Antibody mutations against a Planctomycetota translation initiation factor

The target is a translation initiation factor from Planctomycetota, or possibly one domain of it. Its sequence is: MSRLFAGTEWDQPPQCERCGLFEEECKCPPSTEKAAAKPLASPSSQTARVAVEKRKRGKLMTVVRGLSAAENDLPALLTQLKNCCGAGGTVKEEQIEIQGDHLERIRQMLADMGYRLK

The site is mostly helical. It includes Cys84 and Cys85 and a face running from Glu104 to Met113, bordered by the loop residues Asp101, His102, Gly114 and Leu117.

The binder is an antibody Fv, and the starting design is: VH: EVQLVQSGAEVKKPGESLKISCKGSGYIFTKDFLGWVRQMPGKGLEWMGDIVPSDGSTTYSEKFKVQVTISADKSISTAYLQWSSLKASDTAMYYCARMYHNPEISSDNGLDYWGQGTLVTVSS VL: DIVMTQTPLSLSVTPGQPASISCRSSQSLLLGNGNLNLHWYLQKPGQSPQLLIYKVSNRASGVPDRFSGSGSGTDFTLKISRVEAEDVGVYYCSQYYMFIGTFGQGTKVEIK

Modelled complex:
Amino acid sequence: MSRLFAGTEWDQPPQCERCGLFEEECKCPPSTEKAAAKPLASPSSQTARVAVEKRKRGKLMTVVRGLSAAENDLPALLTQLKNCCGAGGTVKEEQIEIQGDHLERIRQMLADMGYRLK
Amino acid sequence: EVQLVQSGAEVKKPGESLKISCKGSGYIFTKDFLGWVRQMPGKGLEWMGDIVPSDGSTTYSEKFKVQVTISADKSISTAYLQWSSLKASDTAMYYCARMYHNPEISSDNGLDYWGQGTLVTVSS
Amino acid sequence: DIVMTQTPLSLSVTPGQPASISCRSSQSLLLGNGNLNLHWYLQKPGQSPQLLIYKVSNRASGVPDRFSGSGSGTDFTLKISRVEAEDVGVYYCSQYYMFIGTFGQGTKVEIK
Repeated sequence: MSRLFAGTEWDQPPQCERCGLFEEECKCPPSTEKAAAKPLASPSSQTARVAVEKRKRGKLMTVVRGLSAAENDLPALLTQLKNCCGAGGTVKEEQIEIQGDHLERIRQMLADMGYRLK
Repeated sequence: EVQLVQSGAEVKKPGESLKISCKGSGYIFTKDFLGWVRQMPGKGLEWMGDIVPSDGSTTYSEKFKVQVTISADKSISTAYLQWSSLKASDTAMYYCARMYHNPEISSDNGLDYWGQGTLVTVSS
Repeated sequence: DIVMTQTPLSLSVTPGQPASISCRSSQSLLLGNGNLNLHWYLQKPGQSPQLLIYKVSNRASGVPDRFSGSGSGTDFTLKISRVEAEDVGVYYCSQYYMFIGTFGQGTKVEIK
């Protein structure tokens, strides 16, 4: 019973996005609280596929496939991959896309998290 | 034998740019990560970031992310650390070091080979 | 960033006696694959750092068996069973959790 409340983190650090980036005492009203955590599957039960794809004008994208939104917090995973790679990215149709060629780094990150790789 | 040989010591003024190098030999340069570590005078070690030479992908410590750029030229087995505008607080010893990575088993054996260091002195 | 805290920061040891250095991380270093990327380095006076122990307990090539590492989760220990004169220097623990590394503050080991 005593550990009843810790549910911030998910996109809810003390420097809350809704109140501003540099805010130490914000706790916004629960209107944006992530009320229910998604049931996530173990990474070890999932296989990720990572490939580099050429897009318009020869731009490269590193694309992660095989991870469903039902089993993964794809926005959180995207944020981790973007931060580590120092690159932009997006979630599109249950695929994570990171700008540039980051094949080896992204494969290593997913393996460190426990995902199987193809 | 694995070797990492760094460029020589530098004496610079605030506001100047600088690019120091680290040349690897005795291993397949593109197979492992290469990291940069700062040591300010009389202080401990600070991890700055690393690069995957095969594709140029970099990761930085948040502290250094906007202060330096890490790059590599794999055709000559050389990594670089560069500043666009040096500050006096950049005065330090800078080491490069190799890190073994195997994506199939997610193996990270630490920084197993180190360069000799490049002393950068920034003063007016 | 994960903070690595070493204790003690300075250690003076009689030759032949054991030494122990503690390293604590601000969060668990356990990766989803079960690995712990916690390493120890020695920087002897006037030299570049050298890898001593990798992944908690594995000795790097050429490291004598008087050095051993242990620990789990957030608490890690480096032990020297019998300190020798060539063991003087600064010892650092480090972590490389999810490709963001940090070092501890260092522990200076001297012979008294």

Heavy-chain and light-chain residues carry the prefixes H: and L:, while target residues have none. Numbering runs sequentially along each chain and follows no antibody scheme. All structures and changes in binding here come from computer modelling, not from measurement.

What does L:F99M, in CDR-L3, do to the starting design? The predicted effect is strongly positive, and this variant becomes the best design so far. L:Phe99 rests against Cys84, Gln108 and Met109. Methionine keeps those partners and also reaches Arg105, although H:His101 loses its packing against Gln108. A flexible nonpolar chain probably fits this surface better than a rigid ring.

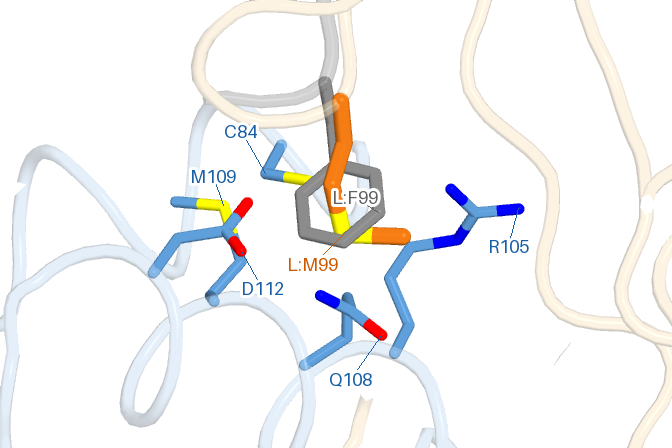
L:F99M is shown with Cys84, Arg105, Gln108 and Met109, with the old side chain gray, the new one orange and target residues blue. Throughout, dashed lines are the polar contacts of just the one model drawn; the text follows the consensus of the predictions, so the two can differ.

With L:Met99 in place, how does L:G32N in CDR-L1 fare? It is computed to be unfavorable, so glycine stays. Both residues form a backbone-to-backbone hydrogen bond with Asp112, and asparagine also touches Met113 and bonds to its backbone. These added contacts do not explain the decline; the loop may prefer a shape that glycine adopts more easily.

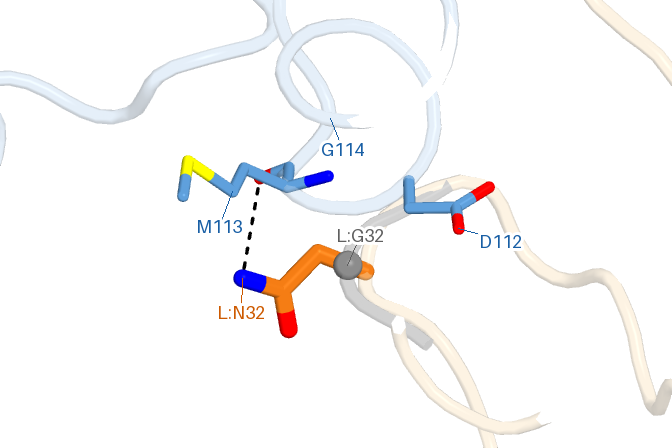
L:G32N is shown beside Asp112, Met113 and Gly114.

What follows from H:S106L in CDR-H3? The predicted effect is positive, and the mutation is carried forward. Serine contacts only Gln108, through packing and a backbone hydrogen bond. Leucine preserves both and extends to Arg107, Ala111 and Leu117, which suggests that it covers a nonpolar patch beyond serine's reach.

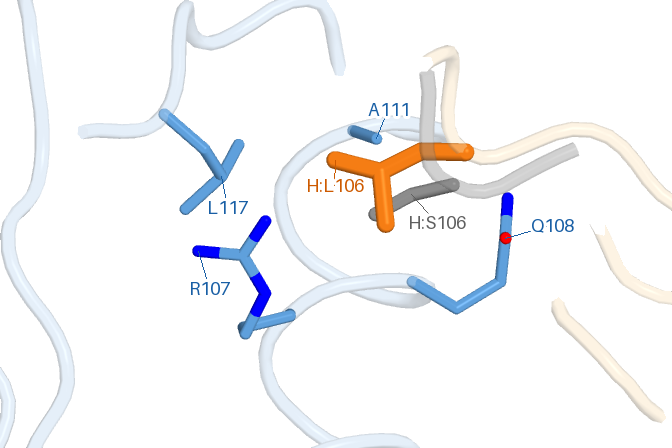
H:S106L appears with Arg107, Gln108, Ala111 and Leu117.

How does CDR-L1 respond to L:N33R? Predicted binding is about the same, and asparagine is retained. L:Asn33 lies against Ala111 and hydrogen-bonds to its backbone. Arginine gives up that bond while touching both Ala111 and Gly114, apparently an even exchange.

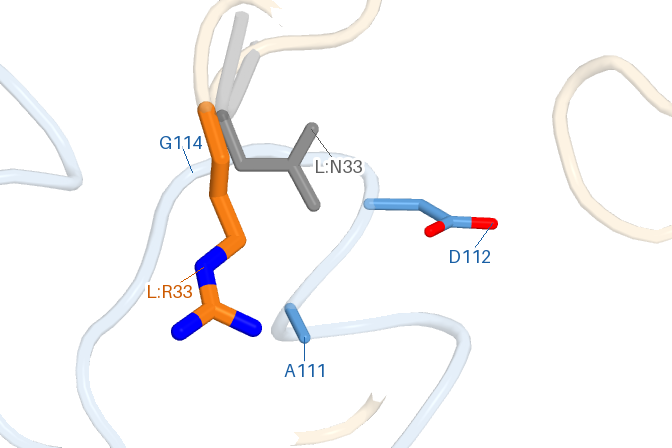
L:N33R is drawn with Ala111, Asp112 and Gly114.

What happens when H:S57T adds a methyl group in CDR-H2? The predicted effect is negative, so serine remains. H:Ser57 hydrogen-bonds to His102 and Arg105. Threonine keeps the His102 bond and gains contact with Cys85, but touches Arg105 without bonding to it. The backbone hydrogen bond between H:Asp50 and Arg105 also goes, as do the H:Asp55 bond to Leu103 and the L:Met99 contact with Cys84. The branch may crowd a closely fitted polar network.

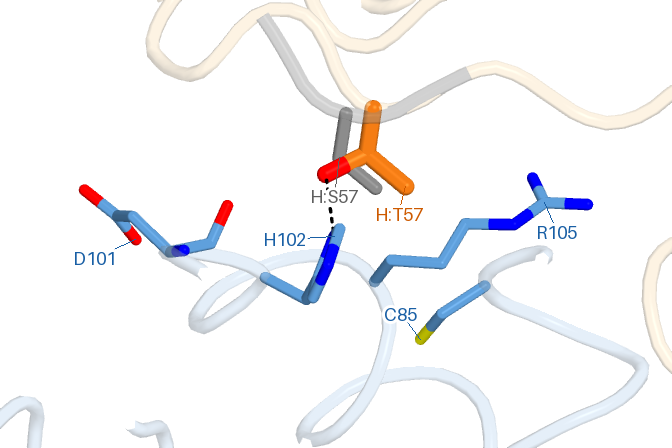
H:S57T is shown among Cys85, Asp101, His102 and Arg105.

What comes of reversing a CDR-H2 charge with H:D50K? The mutation is computed to be highly unfavorable and is dropped. H:Asp50 forms a salt bridge and a backbone hydrogen bond with Arg105. The lysine variant cannot be placed reliably on the target, so its contacts are unknown. Replacing attraction to Arg105 with repulsion is a likely cause.

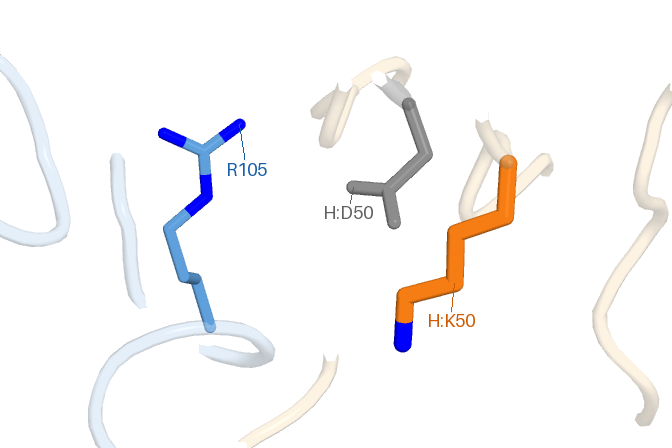
H:D50K is drawn with Arg105.

How does H:T59N, in the same loop, compare with the best design so far? The predicted effect is neutral, and threonine stays. H:Thr59 hydrogen-bonds to Arg105 and the Cys84 backbone, and also leans on Arg105. Asparagine keeps only the packing, while H:Asp50 loses its backbone bond with Arg105 and L:Met99 leaves Cys84. Those contacts seem dispensable here.

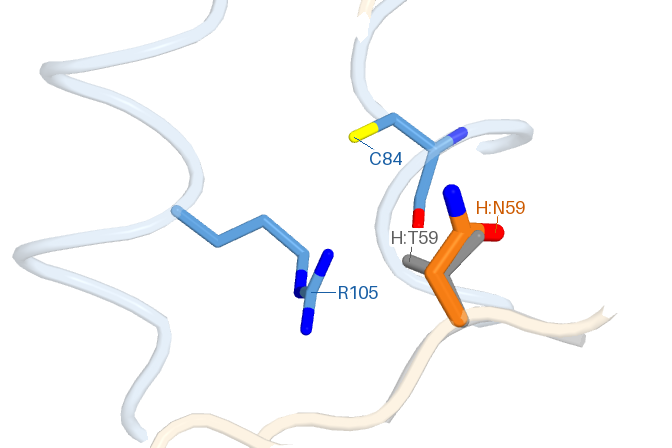
H:T59N appears beside Cys84 and Arg105.

And the neighboring mutation H:T58A? Computed binding is essentially unchanged, so it is not adopted. Either residue only grazes Cys84, Cys85 and Arg105, consistent with a minor role. Elsewhere, H:Thr59 gains packing against Cys84 and H:His101 loses a hydrogen bond to Glu104.

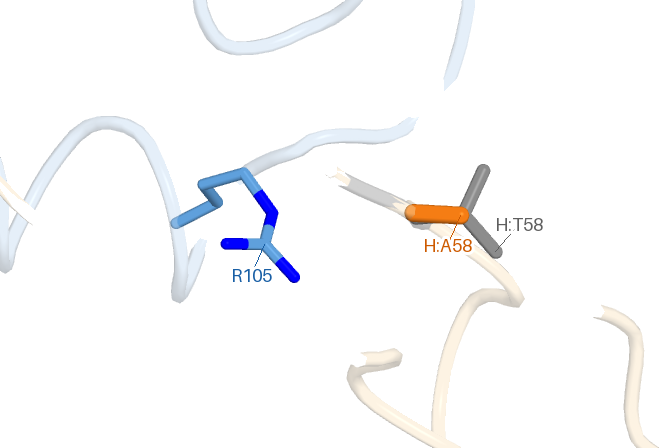
H:T58A is shown with Arg105.

What does L:L31Y do in CDR-L1? Its predicted effect is strongly negative, and leucine is kept. L:Leu31 sits against Asp112. Tyrosine reaches Met113 as well, but the antibody shifts on the target. H:Asp50 loses its backbone bond with Arg105, H:Ser57 its packing against Arg105, and H:Leu106 its packing against Gln108. The ring may be too bulky to fit without moving the rest of the interface.

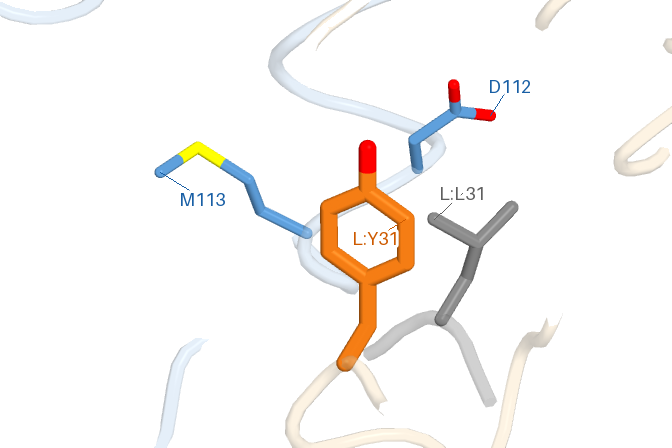
L:L31Y is drawn next to Asp112 and Met113.

What if H:T59D places another acid near Arg105? This is computed to be very unfavorable, and threonine again stays. Aspartate trades threonine's hydrogen bonds for a salt bridge with Arg105, and lies against Cys84 and Arg105. Meanwhile, the H:Ser57 bond to His102, the H:Asp50 backbone bond with Arg105 and the H:Leu106 packing against Gln108 disappear. Since the similarly sized asparagine is tolerated, charge is the likelier problem, perhaps through competition with H:Asp50.

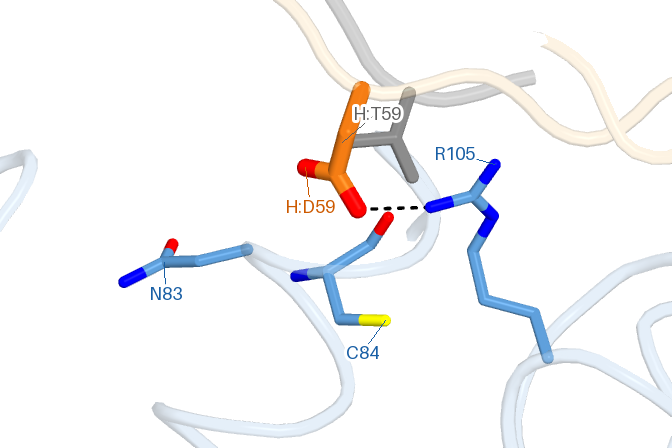
H:T59D appears with Asn83, Cys84 and Arg105.

How does an aromatic ring fare in CDR-H3, with H:L106Y? The prediction hardly moves, so leucine remains. Tyrosine keeps leucine's contacts, touches Glu104 and hydrogen-bonds to Glu104 and Arg107. Elsewhere, L:Asn33 engages Asp112 and H:Thr59 packs against Cys84, while H:Asp50 loses its backbone bond with Arg105. The new polar bonds may only repay the cost of displacing water.

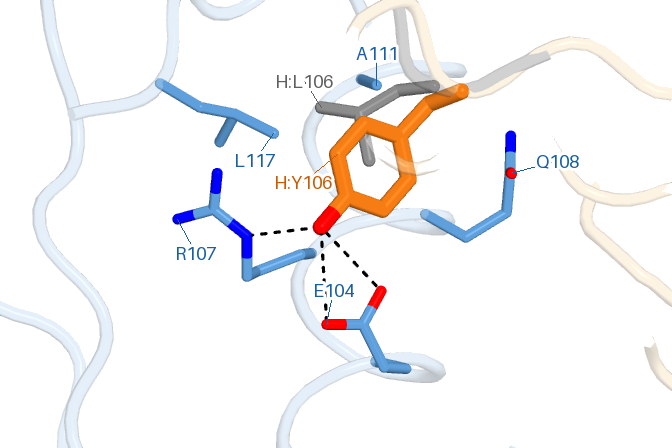
H:L106Y is shown with Glu104, Arg107, Gln108, Ala111 and Leu117.

What happens if L:M99F restores the starting residue in CDR-L3? The predicted effect is large and negative, so methionine stays. Phenylalanine still meets Cys84, Gln108 and Met109 but misses Arg105, and H:Asp50 and H:Ser57 each lose part of their contact with that arginine. L:Asn33 shifts its packing from Ala111 to Asp112 and gains a backbone bond there. The result again points to a better fit for the flexible side chain.

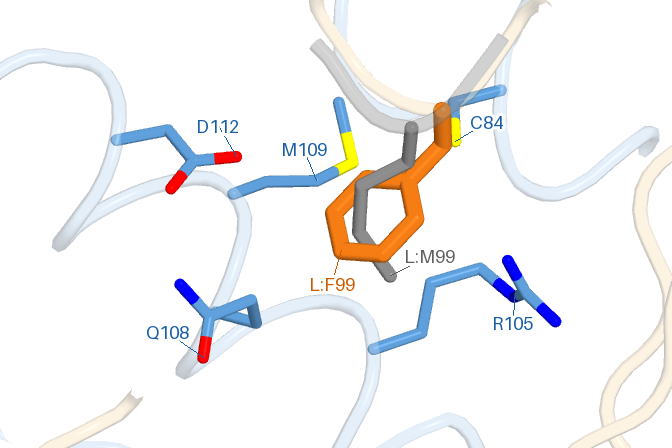
L:M99F is drawn among Cys84, Arg105, Gln108 and Met109.

Where does H:L106F stand? It is computed to be about level with the best design so far and is not kept. Phenylalanine reproduces leucine's contacts with Arg107, Gln108, Ala111 and Leu117. H:His101 switches its hydrogen bond from Glu104 to Gln108, and H:Thr59 gains packing against Cys84. Covering this patch seems to matter more than which large side chain covers it.

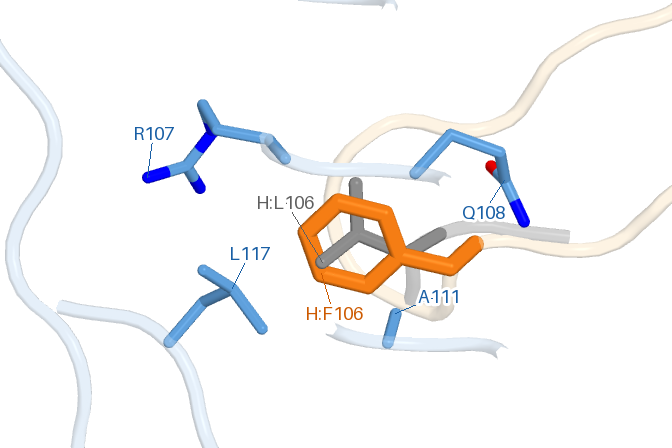
H:L106F appears beside Arg107, Gln108, Ala111 and Leu117.

What is the effect of H:I51W in CDR-H2? It is computed to be strongly unfavorable, and isoleucine is retained. Both residues have only marginal contact with Arg105, so direct contacts do not explain the result. H:Val52 loses contact with Glu104 and L:Met99 with Cys84, suggesting that tryptophan may distort the loop from within.

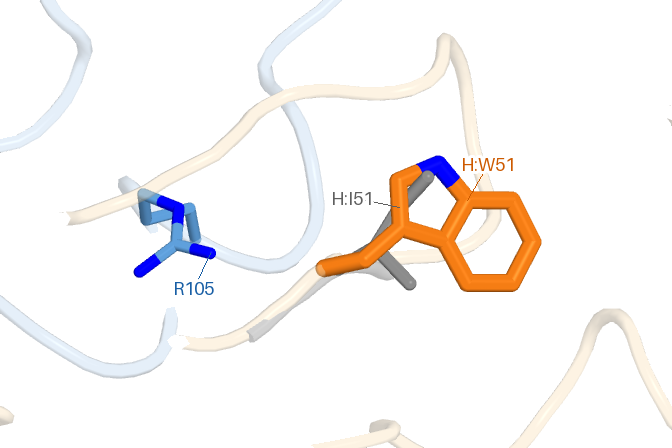
H:I51W is shown with Arg105.

How does H:D55S, further along that loop, turn out? The predicted effect is positive, making this variant the best design so far. H:Asp55 touches Asp101 and His102 and bonds to the Leu103 backbone, but holds its negative charge close to that of Asp101. Serine stays against Asp101 and hydrogen-bonds to its backbone. Relief from repulsion probably outweighs the lost contacts, which include H:Ser57 packing against Arg105.

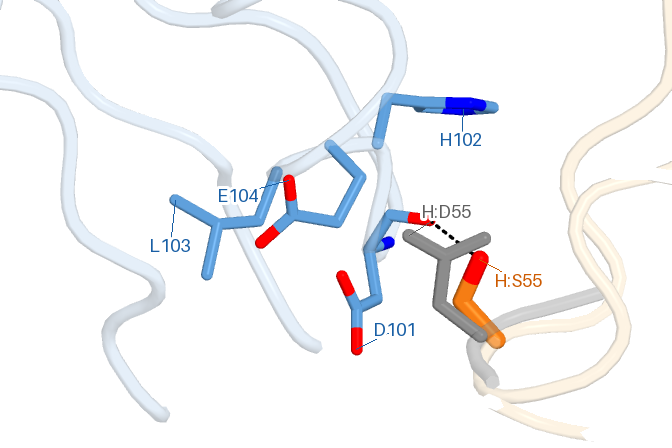
H:D55S is drawn with Asp101, His102, Leu103 and Glu104.

What does H:T58A do with H:Ser55 present? The predicted effect is again neutral, and threonine stays. Both side chains remain at the fringe of Cys84, Cys85 and Arg105, apparently contributing little.

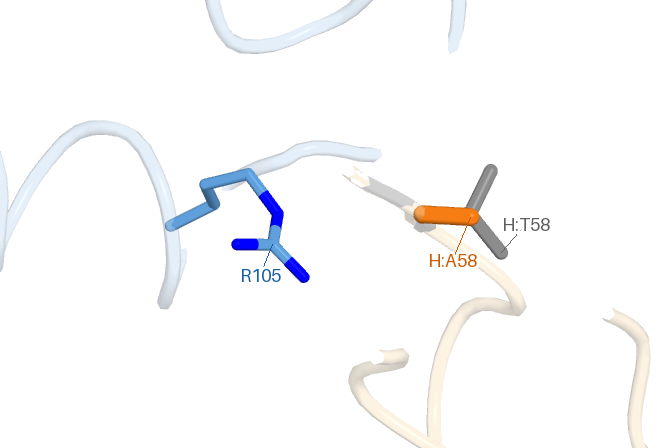
H:T58A appears with Arg105.

The best design overall combines L:F99M, H:S106L and H:D55S. It is predicted to bind far better than the start, and its interface is modelled with confidence. Its sequence is: VH: EVQLVQSGAEVKKPGESLKISCKGSGYIFTKDFLGWVRQMPGKGLEWMGDIVPSSGSTTYSEKFKVQVTISADKSISTAYLQWSSLKASDTAMYYCARMYHNPEILSDNGLDYWGQGTLVTVSS VL: DIVMTQTPLSLSVTPGQPASISCRSSQSLLLGNGNLNLHWYLQKPGQSPQLLIYKVSNRASGVPDRFSGSGSGTDFTLKISRVEAEDVGVYYCSQYYMMIGTFGQGTKVEIK

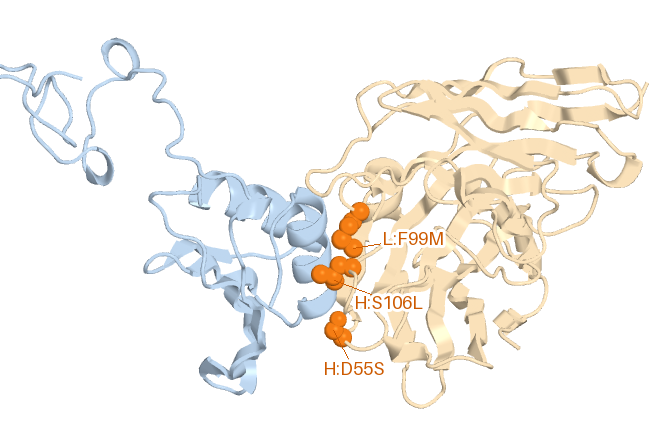
The whole final complex is shown with the target pale blue, the binder pale orange and the side chains that differ from the start as orange spheres.

The predictions favor a binder organized around Arg105, with an acid at H:50 for the salt bridge, a small serine at H:57 bonding to Arg105 and His102, and an uncharged threonine or asparagine at H:59. Beside Asp101, they prefer neutral serine to aspartate at H:55. Along the helix, they favor flexible methionine at L:99, spanning Cys84, Arg105, Gln108 and Met109, and a large side chain at H:106 over Ala111 and Leu117, where leucine, phenylalanine and tyrosine serve about equally. Leucine at L:31 and glycine at L:32 suit the edge at Asp112, while L:33 tolerates arginine and H:58 alanine.

The predictions disfavor a positive charge at H:50, an extra acid at H:59, branching at H:57, asparagine at L:32 and bulky rings at L:31, L:99 or H:51. They reward covering the helix's nonpolar patches while keeping the charges around Arg105 and Asp101 compatible.